Mutating a nanobody against a Brevibacillus NUDIX hydrolase

Target, a NUDIX hydrolase from Brevibacillus: MELLHVNVAYVLLYDPDADKVLMVQNEEHWSLPGGKREAGELLCDAAKREAMEETGLSVQVGQIVHVSEKVIGREFATFVTFMGEIVGGELGTTDSEIQASGKALPKQKS

Starting nanobody, numbered sequentially rather than by an antibody scheme: QVQLVESGGGLVQPGGRLRLSCAASGFTFEPLLMQWYRQSPGTERELVAAILIGLSKADYGDSVKGRFTISRDNAKTTVYLEMNSLKPEDTATYYCSAIYDHGEYWGRGTQVTVSS

The two are predicted to dock like this:
């Protein structure tokens, strides 16, 4: 039986003023903003779209910082995480919520 | 199932050294990010150090820069915190944290007490 191949884009958003990574709560689980790409969509565009949908923030995506694979049920999932930068928008246009998780990323200029 | 287990905490005199370890199990691939946080009673958790695994890039809280070093064992998903020149204000419970499989995981913590 052939597995369905799916591609999932995530974005790692660093708030330089707070030294924190943005996480969203989906039901009972905290995760990076992200989701499955839609038909005809590039993964980088899926990352931007999911960030807007889940956080209300406009983001610019840069380099890929993580790739992983997992078989979940009948799906062969490839997860791609992009480094992102907040360029606009206001947090809170979705049910998502920033938690003070206190996650920091190594700064690019340090 | 994913578990993070800290070890290496204890009682040490001011100016002393400790090395904390965070042993991860249940990972089937490398985490995106590993971090150390600390918390004293009545305070919020404070970032101590972080390492972005894929880039081997580290960052530190201002109060520990130059004294603490985060590192990892590339053969295993174990992360270390080398703590030098310890001060009484470094007394806290130290927690290991990971962003893995796009979610957040925490260890149970290890106590570090710096006292003369």
């Amino acid at each position: 039986m052939e597995l369905l191949h799916v591609n999932v884009a995530y974005v790692l958003l660093y708030d330089p003023d707070a030294d924190k990574v943005l996480m969203v709560q989906n039901e009972e689980h905290w995760s990076l903003p992200g989701g499955k790409r839609e038909a005809g969509e590039l993964l980088c565009d899926a990352a931007k779209r999911e960030a807007m949908e889940e956080t209300g923030l406009s983001v610019q995506v840069g380099q890929i910082v993580h790739v992983s694979e997992k078989v979940i049920g009948r799906e062969f999932a490839t997860f791609v995480t992009f480094m992102g930068e907040i360029v606009g928008g206001e947090l809170g246009t979705t049910d998502s919520e920033i938690q003070a998780s206190g996650k920091a990323l190594p700064k690019q200029k340090s | 199932q994913v578990q993070l287990v800290e070890s290496g905490g204890g009682l040490v005199q001011p100016g002393g050294r400790l090395r904390l370890s965070c042993a991860a199990s249940g990972f089937t691939f490398e985490p995106l990010l590993m971090q150390w946080y600390r918390q004293s009673p009545g305070t919020e958790r404070e970032l101590v150090a972080a390492i972005l695994i894929g880039l081997s890039k580290a960052d530190y809280g201002d109060s520990v820069k130059g004294r603490f070093t985060i590192s990892r064992d590339n053969a295993k998903t174990t992360v270390y915190l080398e703590m030098n020149s310890l001060k009484p204000e470094d007394t806290a419970t130290y927690y290991c944290s990971a962003i893995y499989d796009h979610g957040e995981y925490w260890g149970r913590g290890t106590q570090v007490t710096v006292s003369s």

All structures and mutation effects described here are computed predictions, not experimental measurements.

1. H102→M, in the binder's CDR3, makes the design less likely to bind, by the model. The histidine rests against target Y10 and F79, and its backbone hydrogen-bonds to that of target L32. With methionine, no reliable pose emerges, so a flexible chain may be a poor substitute for a polar ring beside these aromatics. The starting design remains the template, the best design so far, on which each trial builds.

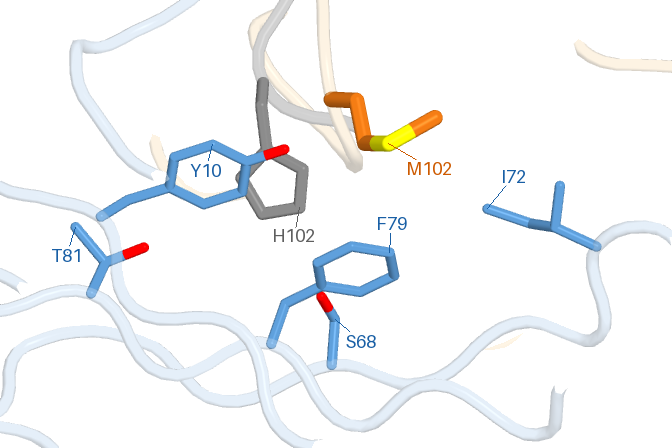
H102→M beside target Y10 and F79, with the old side chain in gray, the new one in orange and target residues in blue. Only one of the repeated predictions is pictured each time, with dashes for its possible hydrogen bonds; a bond that most other predictions lack is treated as absent in the text.

2. With K57→Y in CDR2, the model finds binding less likely. The lysine donates a hydrogen bond to the backbone of target K107, which a stiffer tyrosine may be unable to reach. The variant cannot be placed with confidence, and the template keeps its lysine.

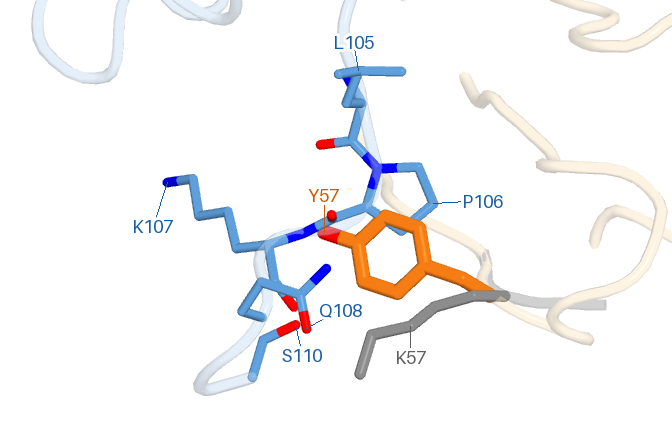
K57→Y near target P106, K107 and Q108, with the variant laid onto the template's pose.

3. This trial combines F29→S and L33→F in CDR1 with G103→D in CDR3, and is predicted to be less likely to bind. In the template, binder F29 lies against target H66 and S68, binder L33 meets target L105, and binder G103 grazes target W30 and S31. The variant's pose is uncertain, and no single mutation can be blamed. All three are dropped.

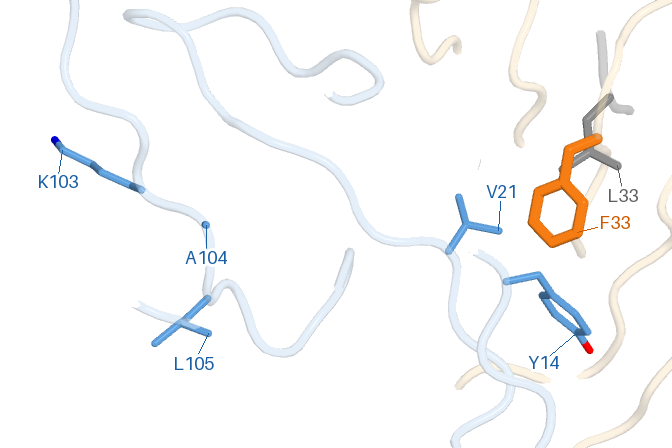
L33→F with target Y14, V21 and L105.

4. L32→W in CDR1 lowers the modelled likelihood of binding. The binder's leucine sits among target L12, V65 and H66, where the much larger indole may not fit. That is an inference, since the variant has no dependable pose to inspect. The template is unchanged.

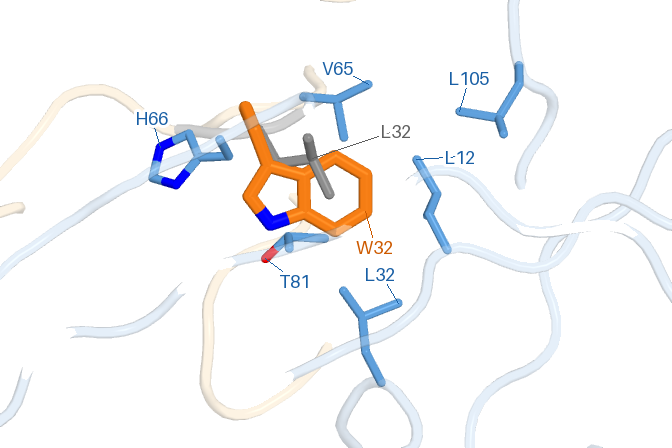
L32→W among target L12, V65 and H66, with the variant laid onto the template's pose.

5. G54→Q in CDR2 makes the nanobody far more likely to bind, by the model. Glycine has no lasting contact here, whereas glutamine lies against target H66 and hydrogen-bonds to the backbone of target V67. An amide suits a strand with an available backbone group, which plausibly explains the gain. As the pose shifts, binder L55 reaches target V65 and binder L47 meets target D19, while binder Q35 and Y37 lose hydrogen bonds to target A104 and G102, respectively. This variant becomes the template.

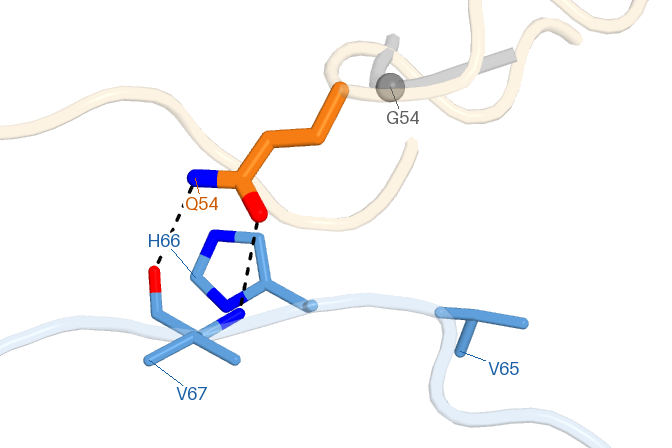
G54→Q beside target V65, H66 and V67.

6. Together, P31→T and L32→Y in CDR1 and D101→H in CDR3 leave the design far less likely to bind in the prediction. Beforehand, binder P31 only brushes target H66, binder L32 contacts target L12, V65 and H66, and binder D101 forms a salt bridge with target K70. Crowding at position 32 or the loss of that charge pair could contribute, but there is no trustworthy pose to check. None is kept.

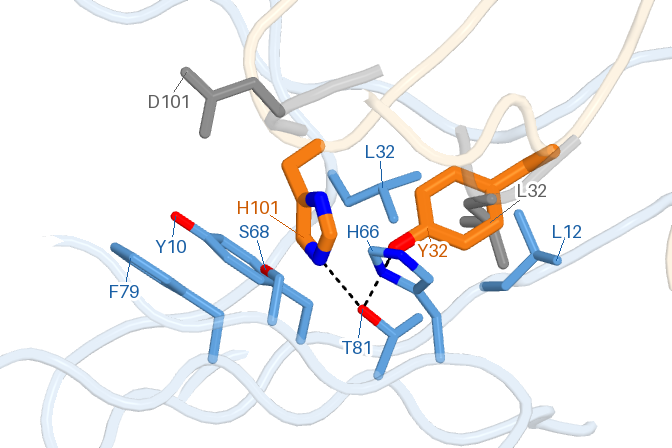
L32→Y and D101→H with target Y10, L12, H66 and F79.

7. The model rates F29→Y, D101→W and H102→Y, made together, as far less likely to bind. The nanobody adopts a different pose, with its Y29 hydrogen-bonding to target E69, its W101 against target Y10, H66 and F79 and bonded to T81, and its Y102 against target K70, I72 and F79. Gone are binder D101's salt bridge and binder H102's backbone bond to target L32. Plenty of new contacts need not add up to a better interface, and the template stands.

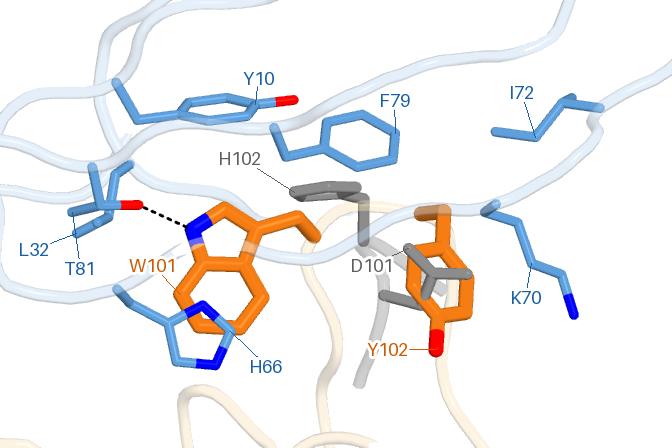
H102→Y and D101→W near target Y10, K70 and F79, with the old binder laid onto the new pose.

8. E104→D in CDR3 makes predicted binding far less likely. The mutation keeps the charge and removes one methylene group from a side chain that, in the current template, hardly reaches target M23. The variant has no well-defined pose, and the contacts do not explain so large an effect. It is discarded.

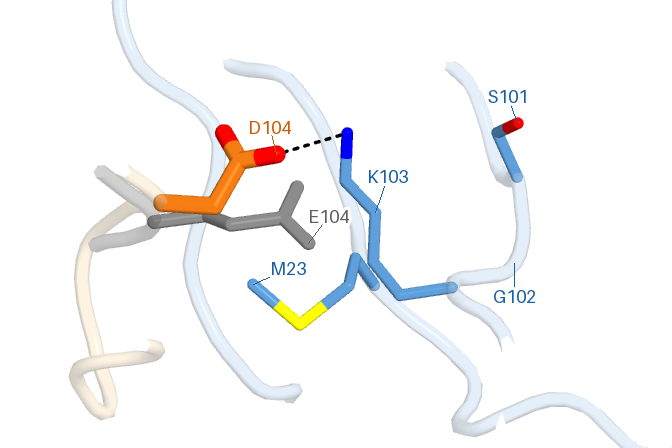
E104→D with target M23 and K103.

9. After L32→V, the design is more likely to bind, by the model. Valine keeps the contact with target H66 but gives up target L12 and V65. In a shifted pose, binder L33 takes over target L12 and binder L52 reaches target V65 and M83, although binder F29 leaves target H66 and S68 and binder E30 loses its backbone bond to target H66. Given the tryptophan result, a smaller residue may let its neighbors settle against this largely hydrophobic patch. V32 joins Q54 in the template.

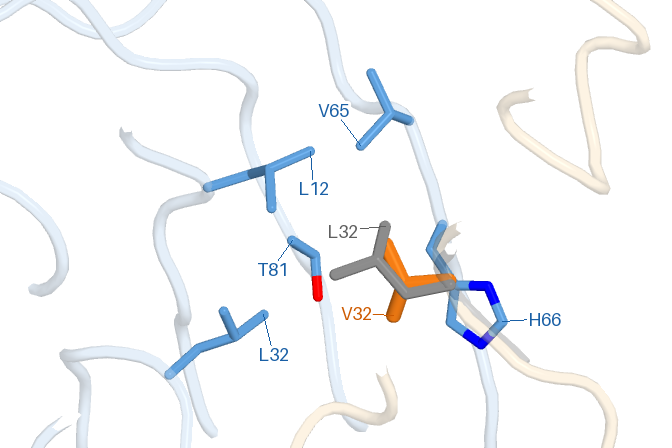
L32→V among target L12, V65 and H66.

10. T28→Q in CDR1, with Q54→L and L55→H in CDR2, gives a design computed to be far less likely to bind. Binder position 28 has no stable contact either way. Leucine 54 touches target V65 but lacks the amide that bonded to the backbone of target V67, while histidine 55 puts a polar ring against target V65 and Q63. The lost hydrogen bond is a reasonable suspect, though this trial does not isolate it. The template stays.

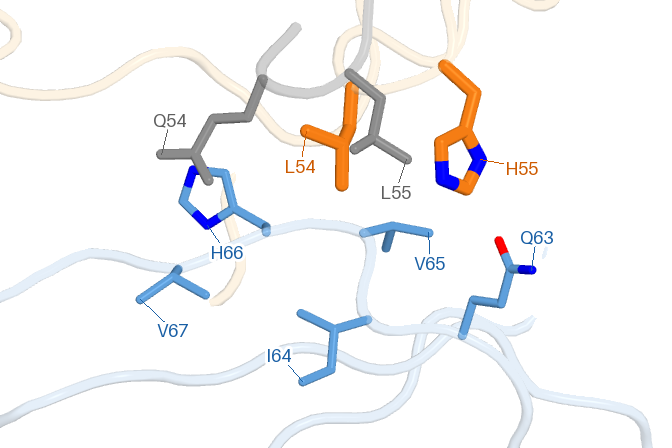
Q54→L and L55→H beside target Q63, V65 and V67.

11. Binding is far less likely, by the model, with Q54→G, D101→E and G103→L. Glycine 54 gives up the contacts with target H66 and V67. As the pose shifts, binder position 101 trades contact with target Y10 and a backbone bond to target L32 for target F79 and a salt bridge with target K70. Binder position 103 loses its backbone bond to target W30 and rests on target S31. Trial 5 suggests that removing the glutamine is costly, and the set is rejected.

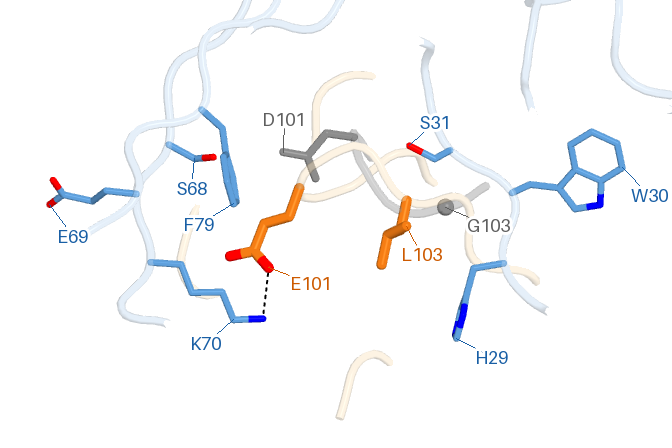
D101→E and G103→L with target W30, S31, K70 and F79.

12. On its own, G103→L leaves the predicted likelihood of binding about the same. Glycine's backbone bond to target W30 gives way to leucine's contacts with target H29 and S31. The pose shifts, returning binder F29 to target H66 and S68 while binder L33 leaves target L12, so gains and losses may cancel. This points to the other two mutations, or the combination, as the trouble in trial 11. The template is retained.

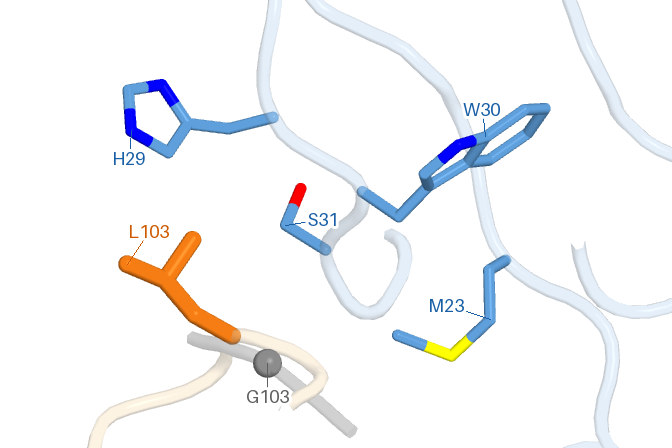
G103→L beside target H29, W30 and S31.

13. L33→W in CDR1 is far less likely to bind, according to the model. Leucine rests on target L12, whereas tryptophan lies against target D19, V21 and G102 in a different pose altogether. The ring is probably too bulky for the template's arrangement, and the leucine stays.

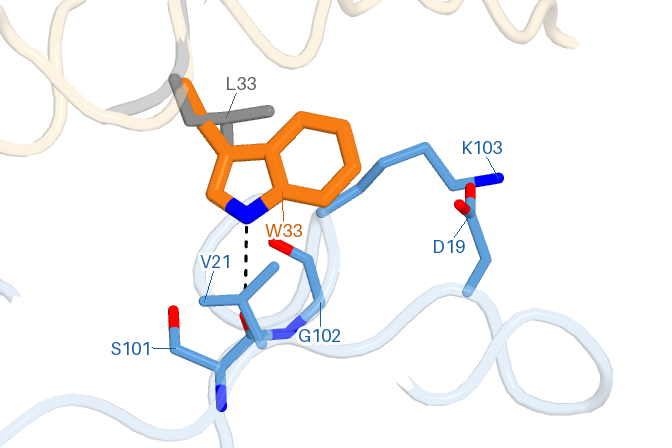
L33→W near target D19, V21 and G102, with the old binder laid onto the new pose.

14. With L33→Y, modelled binding is again far less likely. Tyrosine contacts target V21 instead of L12, and the accompanying shift costs CDR2 several contacts: binder L52 and L55 leave target V65, and binder Q54 loses its bond to target V67. A large ring at this position seems to disturb the interface well beyond its own neighbors. The mutation is not kept.

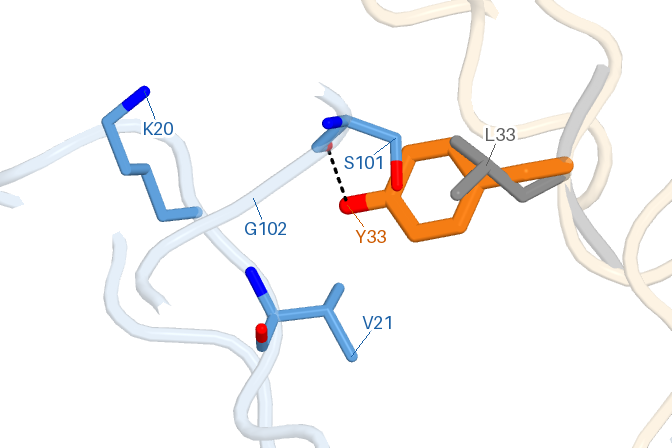
L33→Y near target K20 and V21, with the old binder laid onto the new pose.

15. D101→P, G103→L and E104→L, all in CDR3, make the design more likely to bind, by the model. Proline 101 rests on target F79, replacing aspartate's contacts with target Y10 and L32. Leucine 103 meets target S31, and the backbone bond to target W30 passes from binder position 103 to 104, which leaves target K103 to lie against that tryptophan. The shifted pose brings binder F29 onto target H66, S68 and E69, while binder L33 and L52 lose target L12 and M83, respectively. Nonpolar residues may suit the aromatic surfaces better than acids do. Since G103→L alone changes little, the gain probably needs one or both of the others. All three enter the template.

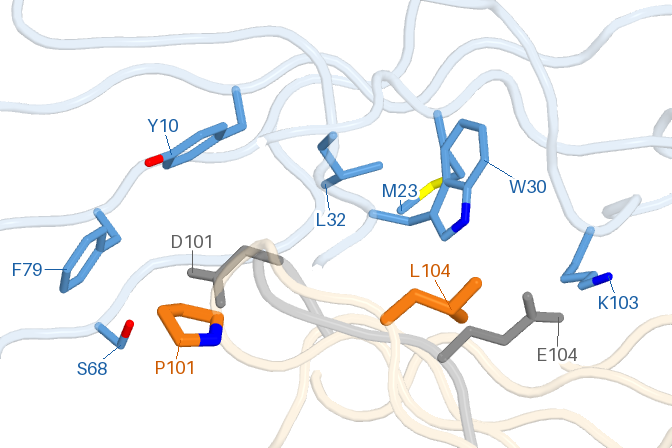
D101→P and E104→L with target Y10, W30, F79 and K103.

16. L55→I makes no appreciable difference to how likely the model finds binding. Both isomers lie against target V65, suggesting that this hydrophobic contact tolerates either branching pattern. The template keeps leucine.

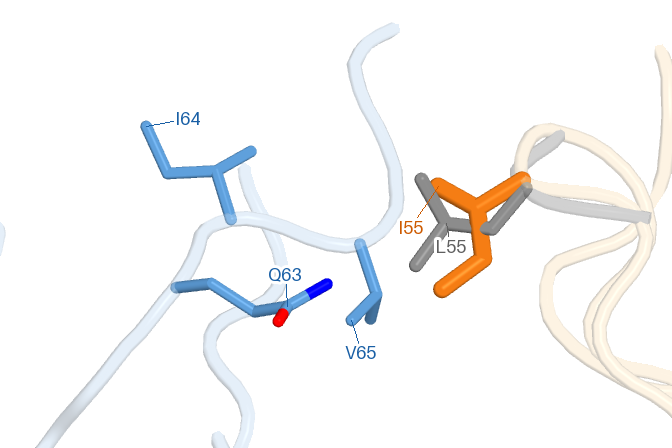
L55→I beside target Q63, I64 and V65.

17. The A50→M variant, altered in CDR2, is about as likely to bind as the template in the prediction. Alanine only skims target L105, while methionine reaches target Y14, and a shift in pose returns binder L33 to target L12. These added contacts bring no evident benefit, so alanine remains.

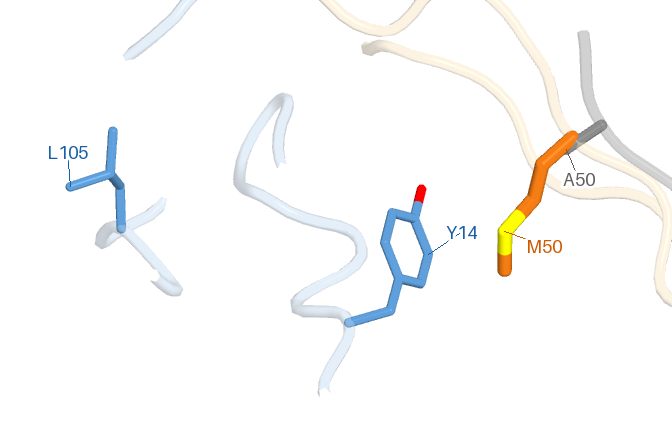
A50→M with target Y14 and L105.

18. V32→A leaves the computed chance of binding essentially level. Alanine still touches target H66 but loses target T81, and binder H102 gains contact with target F79. Position 32 apparently accepts either small side chain, with nothing gained by shrinking below valine, which is retained.

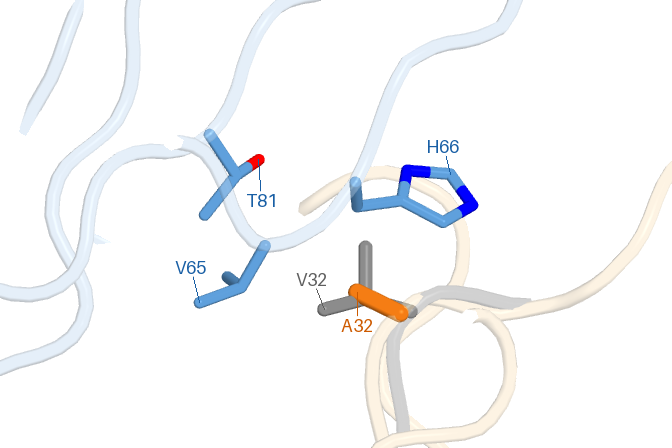
V32→A near target V65, H66 and T81.

19. P101→R makes the nanobody less likely to bind, by the model. Proline's contact with target F79 is lost, and arginine lies against target K70, bringing two positive charges together. Binder F29 also loses target H66. Repulsion and poorer packing are both plausible causes, and proline stays.

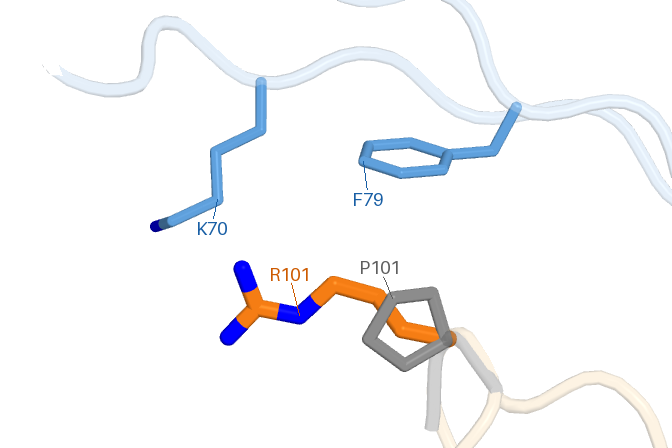
P101→R with target K70 and F79.

The best design overall is the template from trial 15, carrying L32→V, G54→Q, D101→P, G103→L and E104→L. By the model, it is far more likely to bind than the starting nanobody, and its interface is predicted with confidence.

Final nanobody: QVQLVESGGGLVQPGGRLRLSCAASGFTFEPVLMQWYRQSPGTERELVAAILIQLSKADYGDSVKGRFTISRDNAKTTVYLEMNSLKPEDTATYYCSAIYPHLLYWGRGTQVTVSS

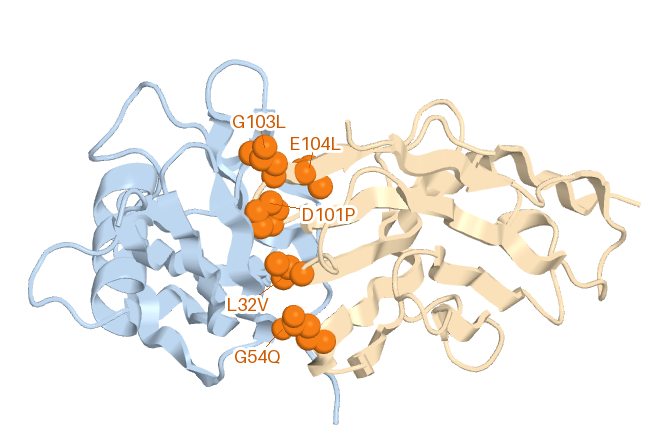
The whole final complex, with the target in pale blue, the binder in pale orange and side chains that differ from the start as orange spheres.

The predictions favor a binder that covers the target strand from V65 to K70 with CDR1 and CDR2. The clearest single gain is glutamine at binder position 54, which contacts target H66 and bonds to the backbone of target V67. Around it, binder L52 and a leucine or isoleucine at 55 cover target V65, while binder F29 spans target H66, S68, E69, K70 and F79. Binder position 32 does best small, as valine or alanine, and leucine is preferred to large rings at 33.

In CDR3, the predictions favor backbone pairing supported by nonpolar contacts. Binder H102 hydrogen-bonds to target Y10 and S31 and pairs with the backbone of target L32, and binder I99 rests on target M23 and L32. Binder P101, L103 and L104, favored as a group, meet target F79, S31 and W30, respectively. The framework adds contacts that no trial tests directly, including salt bridges from binder E44 to target K20 and from binder D62 to target K109.

The model disfavors bulky aromatics at binder positions 32 and 33, arginine at 101 beside target K70, methionine at 102, tyrosine at 57, aspartate at 104 and the combinations that remove Q54. Extra contacts alone are a poor guide for this target, so each mutation is best judged by what the whole interface gains and loses as the pose adjusts.